The target was an archaeal protein, the transcription regulator TrmB N-terminal domain-containing protein.

Target sequence: MRGFPMDIKVLEDAGLTNTEARIYTMLLRSGSAMAGKISRDTGIHRRSVYDAIERLVEKGLVSYIKTNNRNYFQAEDPKRFIELLKEKEEGIKAVLPELEGLKKMAPETKETTFYRGKLAIRSIFDDQINEGGEILVLGGSENVNEIMGYYFIHYDKERKKKRINVKIIFRESAKKGDYVKNIPLADIRYIPDKNSSPLAINIYGNKVAIILWTNEPIGILIKEKAIADGYTKYFDMVWESAKR

Starting minibinder sequence: SLADDVEPELNDATAVFVRAFDRLSADPGSEALVRLVVRTAIPVMDLFVLNWYLVIVEDRIDRANGGGDDDRRR

Predicted starting complex, target first:
């Protein structure tokens, strides 16, 4: 965007080293350049420039241009980056059944899993999609969408695709929020506003999750049928008294 | 109120659970800390459910004792 420095961390997260990302973006701005100019403009030692260029050429992100008996390097169309990621995705998909098979052969060892942070917490919701059964939610945070960003758009799409219903008990103040109206496949009930604890309990399959909904959320997932059955009974008690 | 009596206990239990969780994050191989986090999580869950149920009970009591105050907007 005009006037904003581009954050090269996105390119690094996608698989470029810091040096590779800096060279690629410099070449996008400059068109083409010889290694000496790249070294000067980036501050990267010339040997490292050649090494990074070699890797960028192997990735199809940089090419050689011969002009007036000189060799220049040029960034390929940034759309090529998207194509490279799609090729990597297809490669993983091809071996995914084998990788999943290796995981199934490992001894089942954990009854409880611990999560800290926005990215880690997604694993609980991904697991709900994989289970495929009804989800019971006691206590939701009104600001979950602010905490999780666009992830719940994806989660809701996957729930719809797999026809996964949810029952949610919220505080009455949540009725006025736009997000409540947009939850698909949801049966929602309310209790009077009384406490403001950011806790939620999610019950699905033979599992119970406790989530503390703060800006750095934490969660614990308990895989135990007896516990899930017990908290399902508690959920039902509250549900039967909660109002639409 | 009963719900008001439980809420400080829920908050205290939550703080204990969060502190245990933080200790485990710093020493993730500790079986003692794993057990501590699980032990502290159960009271939090129980108190949270109890608190929500008590909110319902108090609403019923308020309605029974004169909760027909819908016509009096104050």
């Amino acid at each position: 965007m005009r006037g904003f420095p581009m954050d090269i961390k996105v390119l690094e997260d996608a698989g470029l080293t810091n040096t590779e990302a800096r060279i690629y973006t410099m070449l996008l701005r400059s068109g083409s350049a010889m290694a000496g100019k790249i070294s000067r403009d980036t501050g990267i030692h010339r040997r490292s420039v050649y090494d990074a260029i070699e890797r960028l050429v192997e990735k199809g992100l940089v090419s050689y241009i011969k002009t007036n008996n000189r060799n220049y390097f040029q960034a390929e169309d940034p759309k090529r980056f998207i194509e490279l990621l799609k090729e990597k995705e297809e490669g993983i998909k091809a071996v995914l059944p084998e990788l999943e098979g290796l995981k199934k052969m490992a001894p089942e060892t954990k009854e409880t899993t611990f999560y800290r942070g926005k990215l880690a917490i997604r694993s609980i919701f991904d697991d709900q999609i994989n289970e495929g059964g009804e989800i019971l939610v006691l206590g939701g945070s009104e600001n979950v969408n602010e905490i999780m960003g666009y992830y719940f758009i994806h989660y809701d799409k996957e729930r719809k695709k797999k026809r996964i219903n949810v029952k949610i008990i919220f505080r009455e103040s949540a009725k006025k929020g736009d997000y409540v109206k947009n939850i698909p496949l949801a049966d929602i009930r309310y209790i009077p506003d009384k406490n403001s604890s950011p806790l939620a309990i999610n019950i699905y399959g033979n599992k119970v999750a406790i989530i503390l909904w703060t800006n750095e959320p934490i969660g614990i997932l308990i895989k135990e049928k007896a516990i899930a059955d017990g908290y399902t009974k508690y959920f039902d008690m509250v549900w039967e008294s909660a109002k639409r | 109120s009963l719900a008001d009596d439980v809420e400080p206990e829920l908050n205290d239990a939550t703080a204990v659970f969060v502190r245990a969780f933080d200790r485990l994050s710093a020493d993730p191989g500790s079986e003692a800390l794993v057990r501590l986090v699980v032990r502290t999580a159960i009271p939090v869950m129980d108190l949270f459910v109890l608190n929500w149920y008590l909110v319902i009970v108090e609403d019923r009591i308020d309605r029974a004792n004169g909760g027909g105050d819908d016509d009096r907007r104050r």

All structures and binding effects described here were predicted by computation, and none was measured.

## Arginine at position 70

The first mutant had arginine in place of Asp70, a binder loop residue with no lasting contact with the target. Predicted binding was essentially unchanged, and the starting design remained the incumbent, the best so far. The arginine found no partner either, so the charge reversal probably lay too far from the interface to matter.

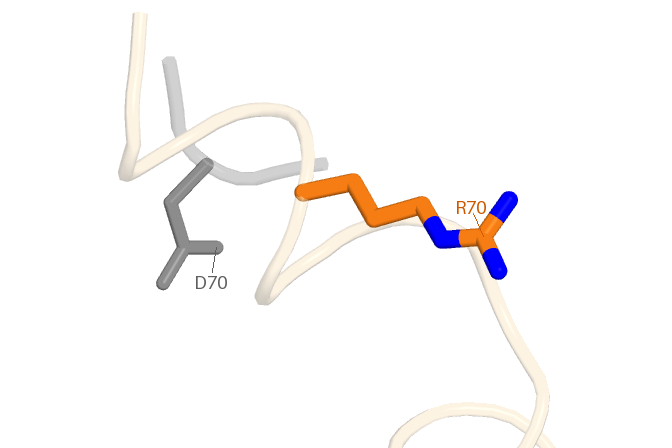
Arginine (orange) in place of binder Asp70 (gray), with the old binder overlaid on the new pose; target residues, blue in other close-ups, are too distant to appear. Each close-up shows one of several predicted models, with close polar atoms joined by dashes; the discussion ignores those that don't recur across predictions.

## Positions 7 and 55

Two mutations came together: phenylalanine in place of Glu7 in the binder's first helix, and isoleucine in place of Val55 in its second. Glu7 had rested against target Asn195, and Val55 against Pro192 and Lys194 of the same target loop. This mutant was predicted to bind far better and became the incumbent.

Phe7 covered target Asn195 and Ser196, while Ile55 added target Ile191 and Asn195 to the valine's contacts. More nonpolar surface against the loop plausibly helped, although this comparison could not divide the credit.

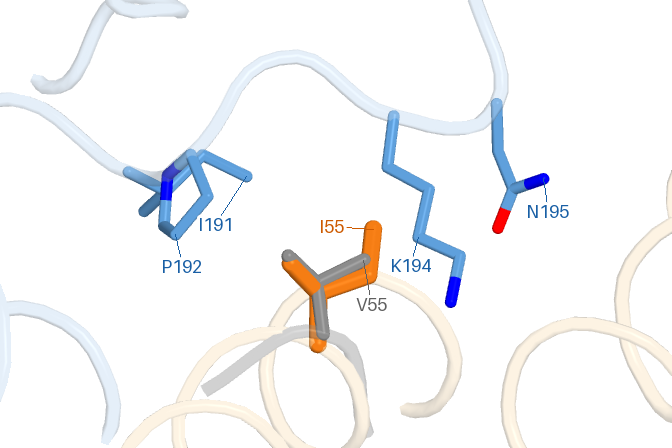
Isoleucine in place of binder Val55, beside target Ile191, Pro192, Lys194 and Asn195.

## Glutamine at position 52

Glutamine went in place of Trp52, whose rings had extended from the second helix to target Leu138, Gly139, Ile169, Phe170, Arg171 and Ile191. The modelled interaction got stronger, and the mutation was carried forward.

Gln52 touched only Leu138 and Ile191 of the target, so the contacts did not explain the gain. Perhaps the bulky indole had fitted awkwardly despite its many neighbours.

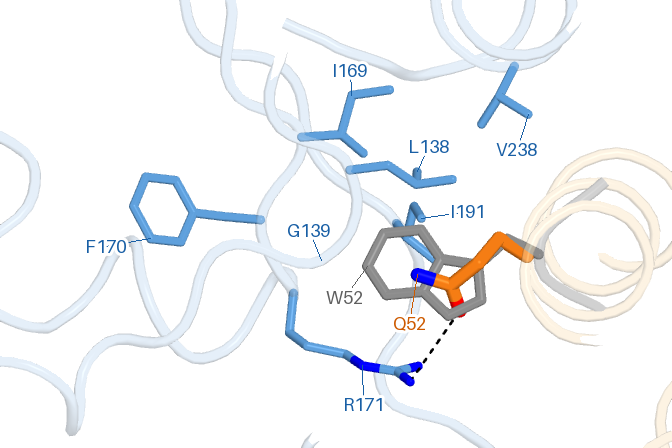
Glutamine in place of binder Trp52, with target residues including Leu138, Phe170, Arg171 and Ile191.

## Positions 45 and 51

The second helix received leucine in place of Met45 and tyrosine in place of Asn51. Met45 had lain among target Ile201, Ile210 and Tyr231, whereas Asn51 had only grazed target Asn195. The pair was predicted to weaken binding and was dropped.

Leu45 kept the methionine's partners and added target Val208, and Tyr51 hydrogen-bonded to the backbone of target Asn195. However, binder Phe21, Val44 and Val49 lost nonpolar contacts. Either the branched leucine or the large tyrosine may have shifted the helices.

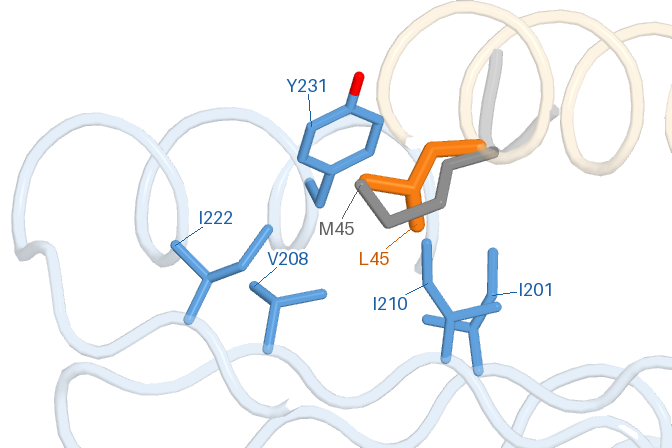
Leucine in place of binder Met45, among target Ile201, Val208, Ile210, Ile222 and Tyr231.

## Positions 21 and 56

This mutant combined leucine in place of Phe21 with threonine in place of Ile56. From the first helix, Phe21 had touched target Phe114, Tyr115, Arg116, Ile218 and Ile220; from the second, Ile56 had met target Ile191, Ser241 and Ala242. The modelled interface deteriorated sharply, and the incumbent stood.

Leu21 reached only target Phe114 and Ile218, Thr56 lost target Ala242, and binder Val34 and Val37 parted from target Phe114. Both mutations removed nonpolar surface, so either could have been responsible.

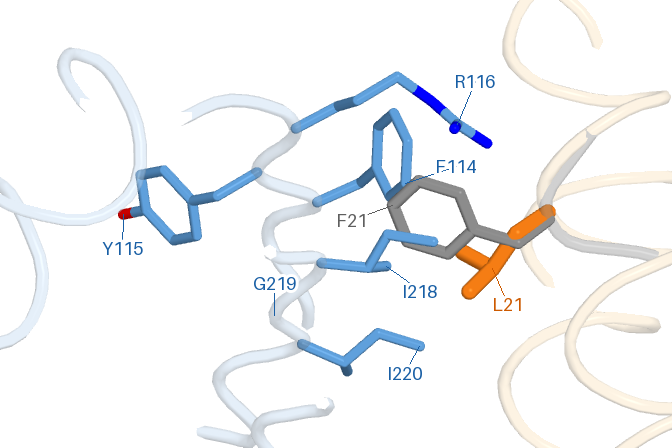
Leucine in place of binder Phe21, near target Phe114, Tyr115, Arg116, Ile218 and Ile220.

## Arginine at position 52

Arginine was tried in place of binder Gln52, which had leaned on target Leu138 and Ile191. The mutant was predicted to bind about as well as the incumbent, and glutamine stayed.

Arg52 preserved both contacts and hydrogen-bonded to the backbone of target Asn195, while binder Phe7 and Val49 lost some packing. Gains and losses may have cancelled. The position appeared to accept flexible polar side chains of different lengths.

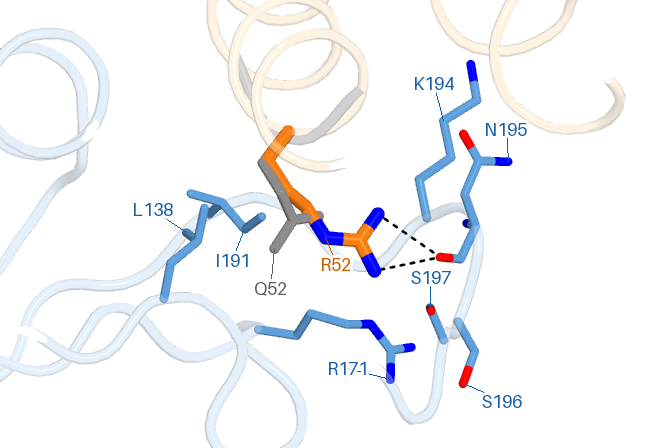
Arginine in place of binder Gln52, with target Leu138, Arg171, Ile191 and Asn195.

## Positions 7 and 21

In the first helix, glutamate returned in place of Phe7, and valine went in place of Phe21. The former ring had covered target Asn195 and Ser196, and the latter had spanned the target strands bearing Phe114 and Ile220. Together the mutations were expected to hurt greatly, and neither was kept.

Glu7 hydrogen-bonded to target Asn195 but lost Ser196. Val21, like the earlier leucine, touched only target Phe114 and Ile218, and binder Val34 and Val37 again left Phe114. The repetition suggested a need for the ring at position 21, though it was never changed alone.

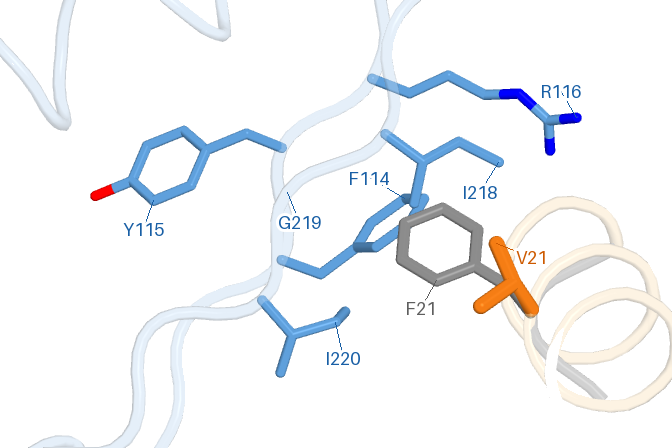
Valine in place of binder Phe21, facing target Phe114, Tyr115, Arg116, Ile218 and Ile220.

## Leucine at position 41

Leucine was put in place of Ala41, a second-helix residue that had just brushed target Ile210 and Ile220. The modelled interaction got much weaker, so alanine was retained.

Leu41 pressed against both isoleucines, but binder Leu10, Phe21 and Val38 lost touch with target Leu199, Tyr115 and Thr112, respectively. Although leucine matched the nonpolar surroundings, it probably exceeded the available room and acted as a wedge.

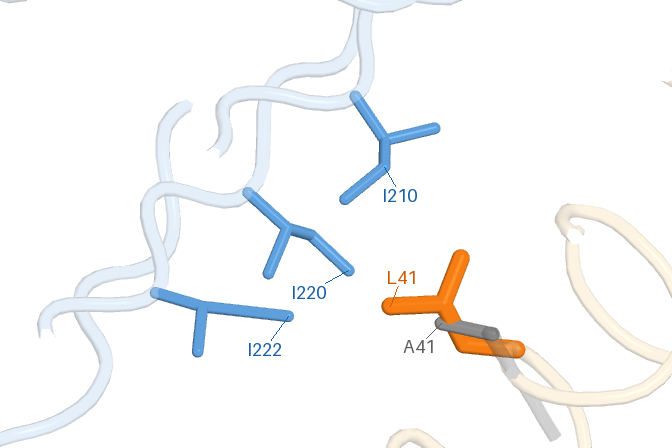
Leucine in place of binder Ala41, opposite target Ile210, Ile220 and Ile222.

## Methionine at position 56

The next mutant carried methionine in place of Ile56, which had sat against target Ile191, Ser241 and Ala242. It was predicted to bind worse and was set aside.

Met56 held those contacts and also reached target Pro192, leaving the loss without an evident structural cause. Compact, branched isoleucine may have cost less to hold in position than flexible methionine.

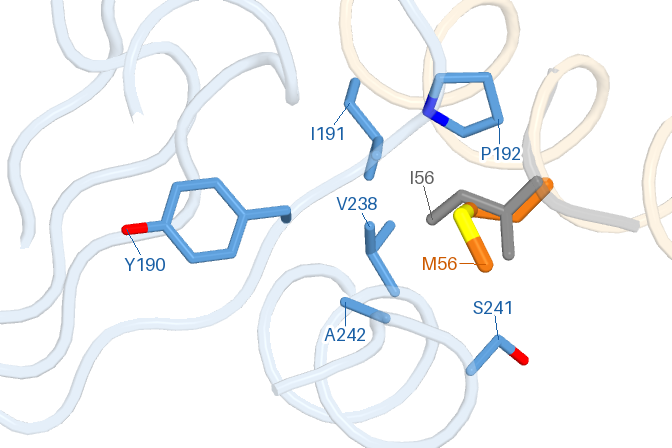
Methionine in place of binder Ile56, with target Ile191, Pro192, Ser241 and Ala242.

## Glutamine at position 34

Glutamine was introduced in place of Val34, where the second helix had met target Phe114. The modelled interface improved, making this mutant the incumbent.

Gln34 still lay against the ring, with no new hydrogen bond to the target. Binder Val38 now touched that ring too, and binder Phe17 reached target Ile218, although binder Val49 lost target Leu138. The benefit may have come from a closer seating of the surrounding residues on the target strands.

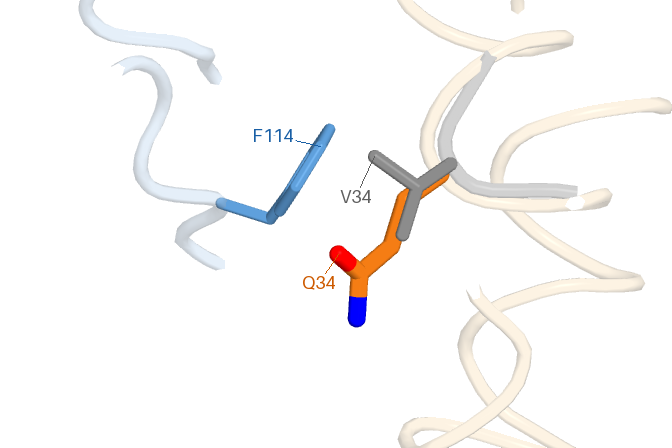
Glutamine in place of binder Val34, next to target Phe114.

## Alanine at position 1

At the binder's amino terminus, alanine went in place of Ser1, which had hydrogen-bonded to target Lys194. The change was expected neither to help nor to hurt, and serine remained.

Ala1 made only glancing contact with the lysine. A hydrogen bond at a chain end, probably mobile and in competition with water, seemed to be worth little.

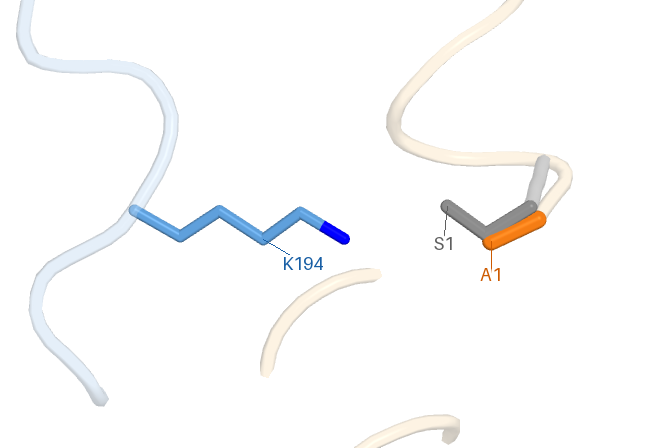
Alanine in place of binder Ser1, near target Lys194.

## Lysine at position 49

The second helix took lysine in place of Val49, which had nestled against Tyr231 and Tyr234 on a target helix. This was predicted to weaken binding severely, and the incumbent was unchanged.

Lys49 still touched both tyrosines but formed no salt bridge. The likely penalty was that of drawing a charged group out of water into a largely nonpolar site with no compensating partner.

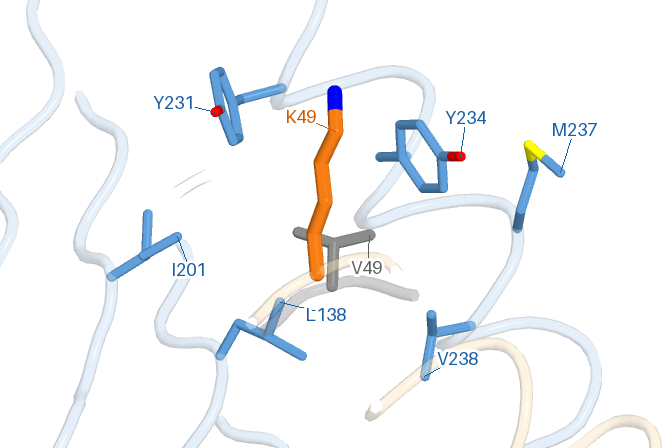
Lysine in place of binder Val49, among target Leu138, Ile201, Tyr231 and Tyr234.

## Tryptophan at position 25

Tryptophan was tested in place of Ser25, a first-helix residue that had hydrogen-bonded to target Arg116. The modelled interaction stayed about as strong, and the mutation was not adopted.

Trp25 spread across target Phe114, Tyr115 and Arg116 but gave up the serine's hydrogen bond. Ring packing apparently replaced the polar contact at roughly equal value.

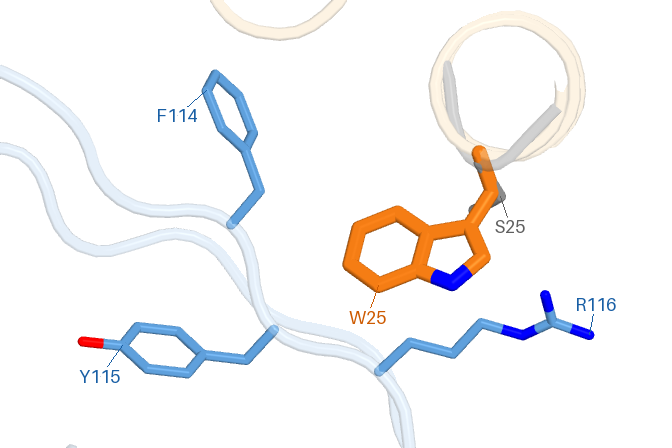
Tryptophan in place of binder Ser25, alongside target Phe114, Tyr115 and Arg116.

## Valine at position 7

This mutant had valine in place of Phe7, whose ring had lain over target Asn195 and Ser196. Predicted binding hardly moved, and phenylalanine was kept.

Val7 touched only target Asn195, which gained hydrogen bonds from binder Asp4 and Asn51. An aromatic ring thus seemed dispensable here, perhaps because neighbouring residues could compensate for a smaller nonpolar side chain.

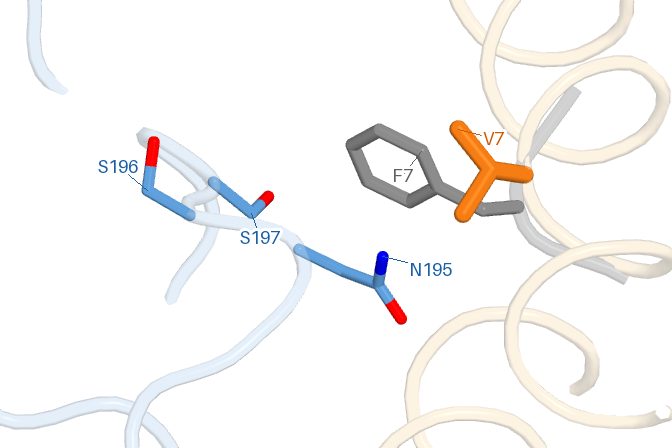
Valine in place of binder Phe7, by target Asn195, Ser196 and Ser197.

## Tyrosine at position 7

Tyrosine in place of binder Phe7 added a hydroxyl to the ring that had contacted target Asn195 and Ser196. The modelled interface was no better or worse overall, so the incumbent stood.

Tyr7 retained both contacts and hydrogen-bonded to the backbone of target Ser196. That bond probably did little more than replace ones made with water.

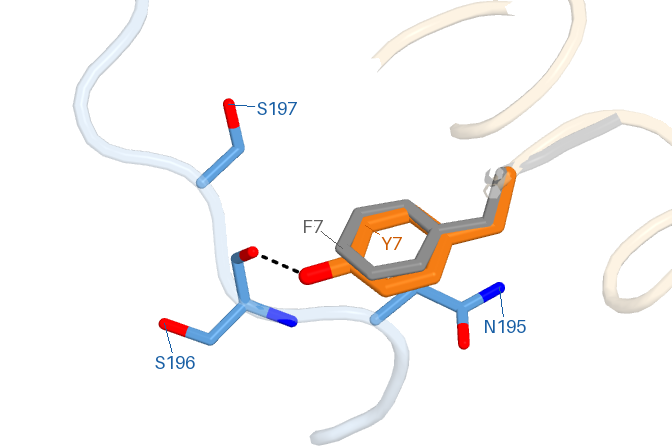
Tyrosine in place of binder Phe7, by target Asn195, Ser196 and Ser197.

## Tyrosine at position 48

Tyrosine went in place of Phe48, which had projected from the second helix onto target Leu138, Gly139, Leu199 and Ile201. The mutant was predicted to bind much as before and was not carried forward.

Tyr48 lost target Gly139, kept the other partners and hydrogen-bonded to the backbone of target Leu199. The bond may have just repaid the cost of burying a hydroxyl.

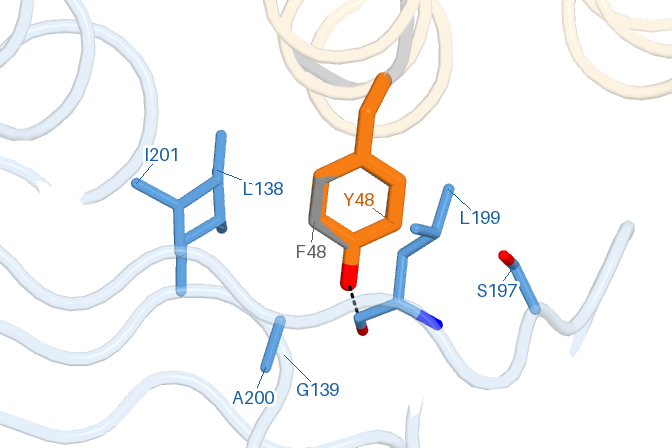
Tyrosine in place of binder Phe48, amid target Leu138, Gly139, Leu199 and Ile201.

## Positions 4 and 22

The first helix received proline in place of Asp4 and methionine in place of Asp22. The aspartates had formed salt bridges with target Lys194 and Arg116, respectively. The modelled interaction became far weaker, and both mutations were discarded.

Pro4 had no persistent target contact, and Met22 merely rested against target Arg116. Loss of charge pairing was a likely cause, and proline may also have disturbed the helix, but the two mutations' effects could not be separated.

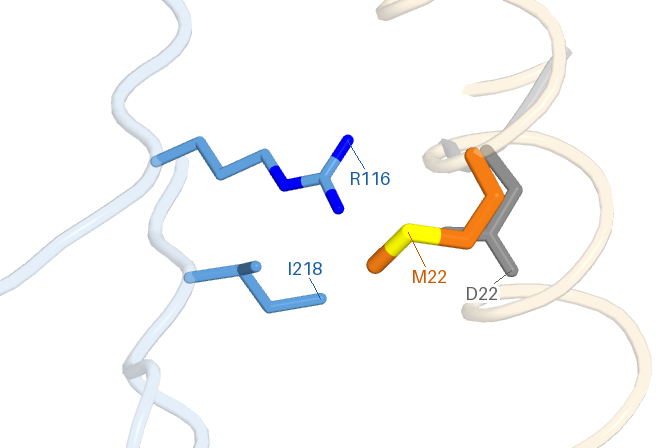
Methionine in place of binder Asp22, with target Arg116 and Ile218.

## Positions 55 and 58

In the second helix, valine returned in place of Ile55, together with aspartate in place of Glu58. Ile55 had touched target Pro192 and Lys194, while Glu58 had lacked a regular partner. The pair was predicted to leave binding about the same and was not retained.

Val55 met target Ile191 and Lys194, and Asp58 formed a salt bridge with that lysine. Either the bridge offset the smaller side chain, or isoleucine had contributed little and the earlier paired gain owed more to position 7.

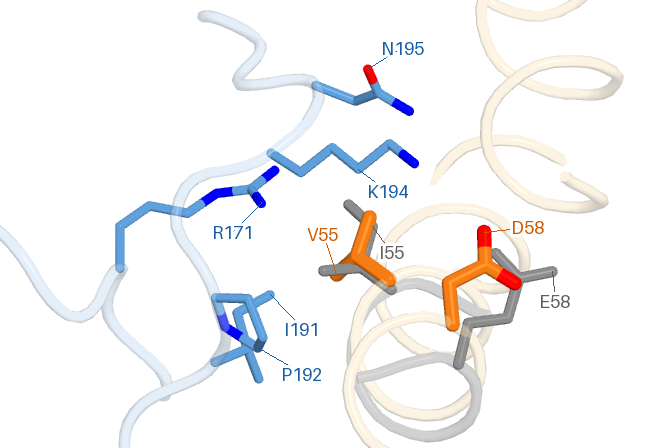
Valine in place of binder Ile55 and aspartate in place of binder Glu58, near target Ile191, Pro192 and Lys194.

## The overall best and the target's preferences

The best design was the incumbent established by the mutation at position 34. It differed from the start by Phe7, Gln34, Gln52 and Ile55, and was predicted to bind far better, with a confidently modelled interface.

Final sequence: SLADDVFPELNDATAVFVRAFDRLSADPGSEALQRLVVRTAIPVMDLFVLNQYLIIVEDRIDRANGGGDDDRRR

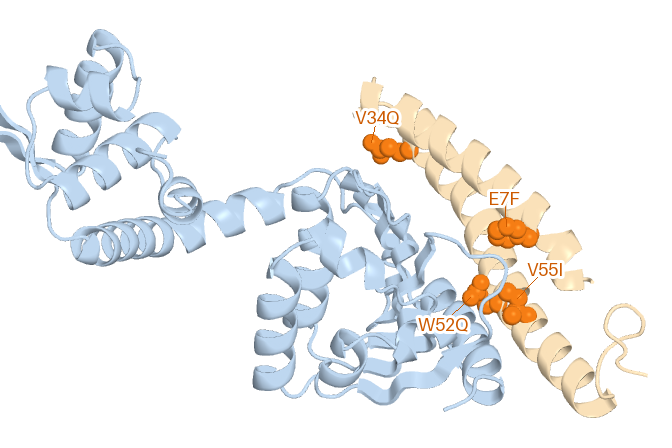
The whole final complex, with the target pale blue, the binder pale orange and side chains that differ from the start as orange spheres.

The predictions favored a closely fitted nonpolar core. On the binder, this meant an aromatic ring at 21 across target Phe114, Ile218 and Ile220, small alanine at 41, phenylalanine or tyrosine at 48 against target Leu138 and Leu199, uncharged valine at 49 against target Tyr231 and Tyr234, and isoleucine at 56 beside target Ile191. They also favored keeping binder Met45, and aspartates at 4 and 22 opposite target Lys194 and Arg116, although the evidence for positions 4, 21, 22 and 45 came only from paired mutations.

Elsewhere on the binder, the predictions preferred glutamine to valine at 34 and glutamine or arginine to tryptophan at 52, and accepted phenylalanine, tyrosine or valine at 7. They argued against bulk at 41, lysine at 49, methionine at 56, and combinations that shrank residue 21 or removed both salt bridges. Extra contacts or hydrogen bonds alone did not reliably strengthen predicted binding; this target appeared to favor side chains that fitted their own sites while leaving their neighbours seated.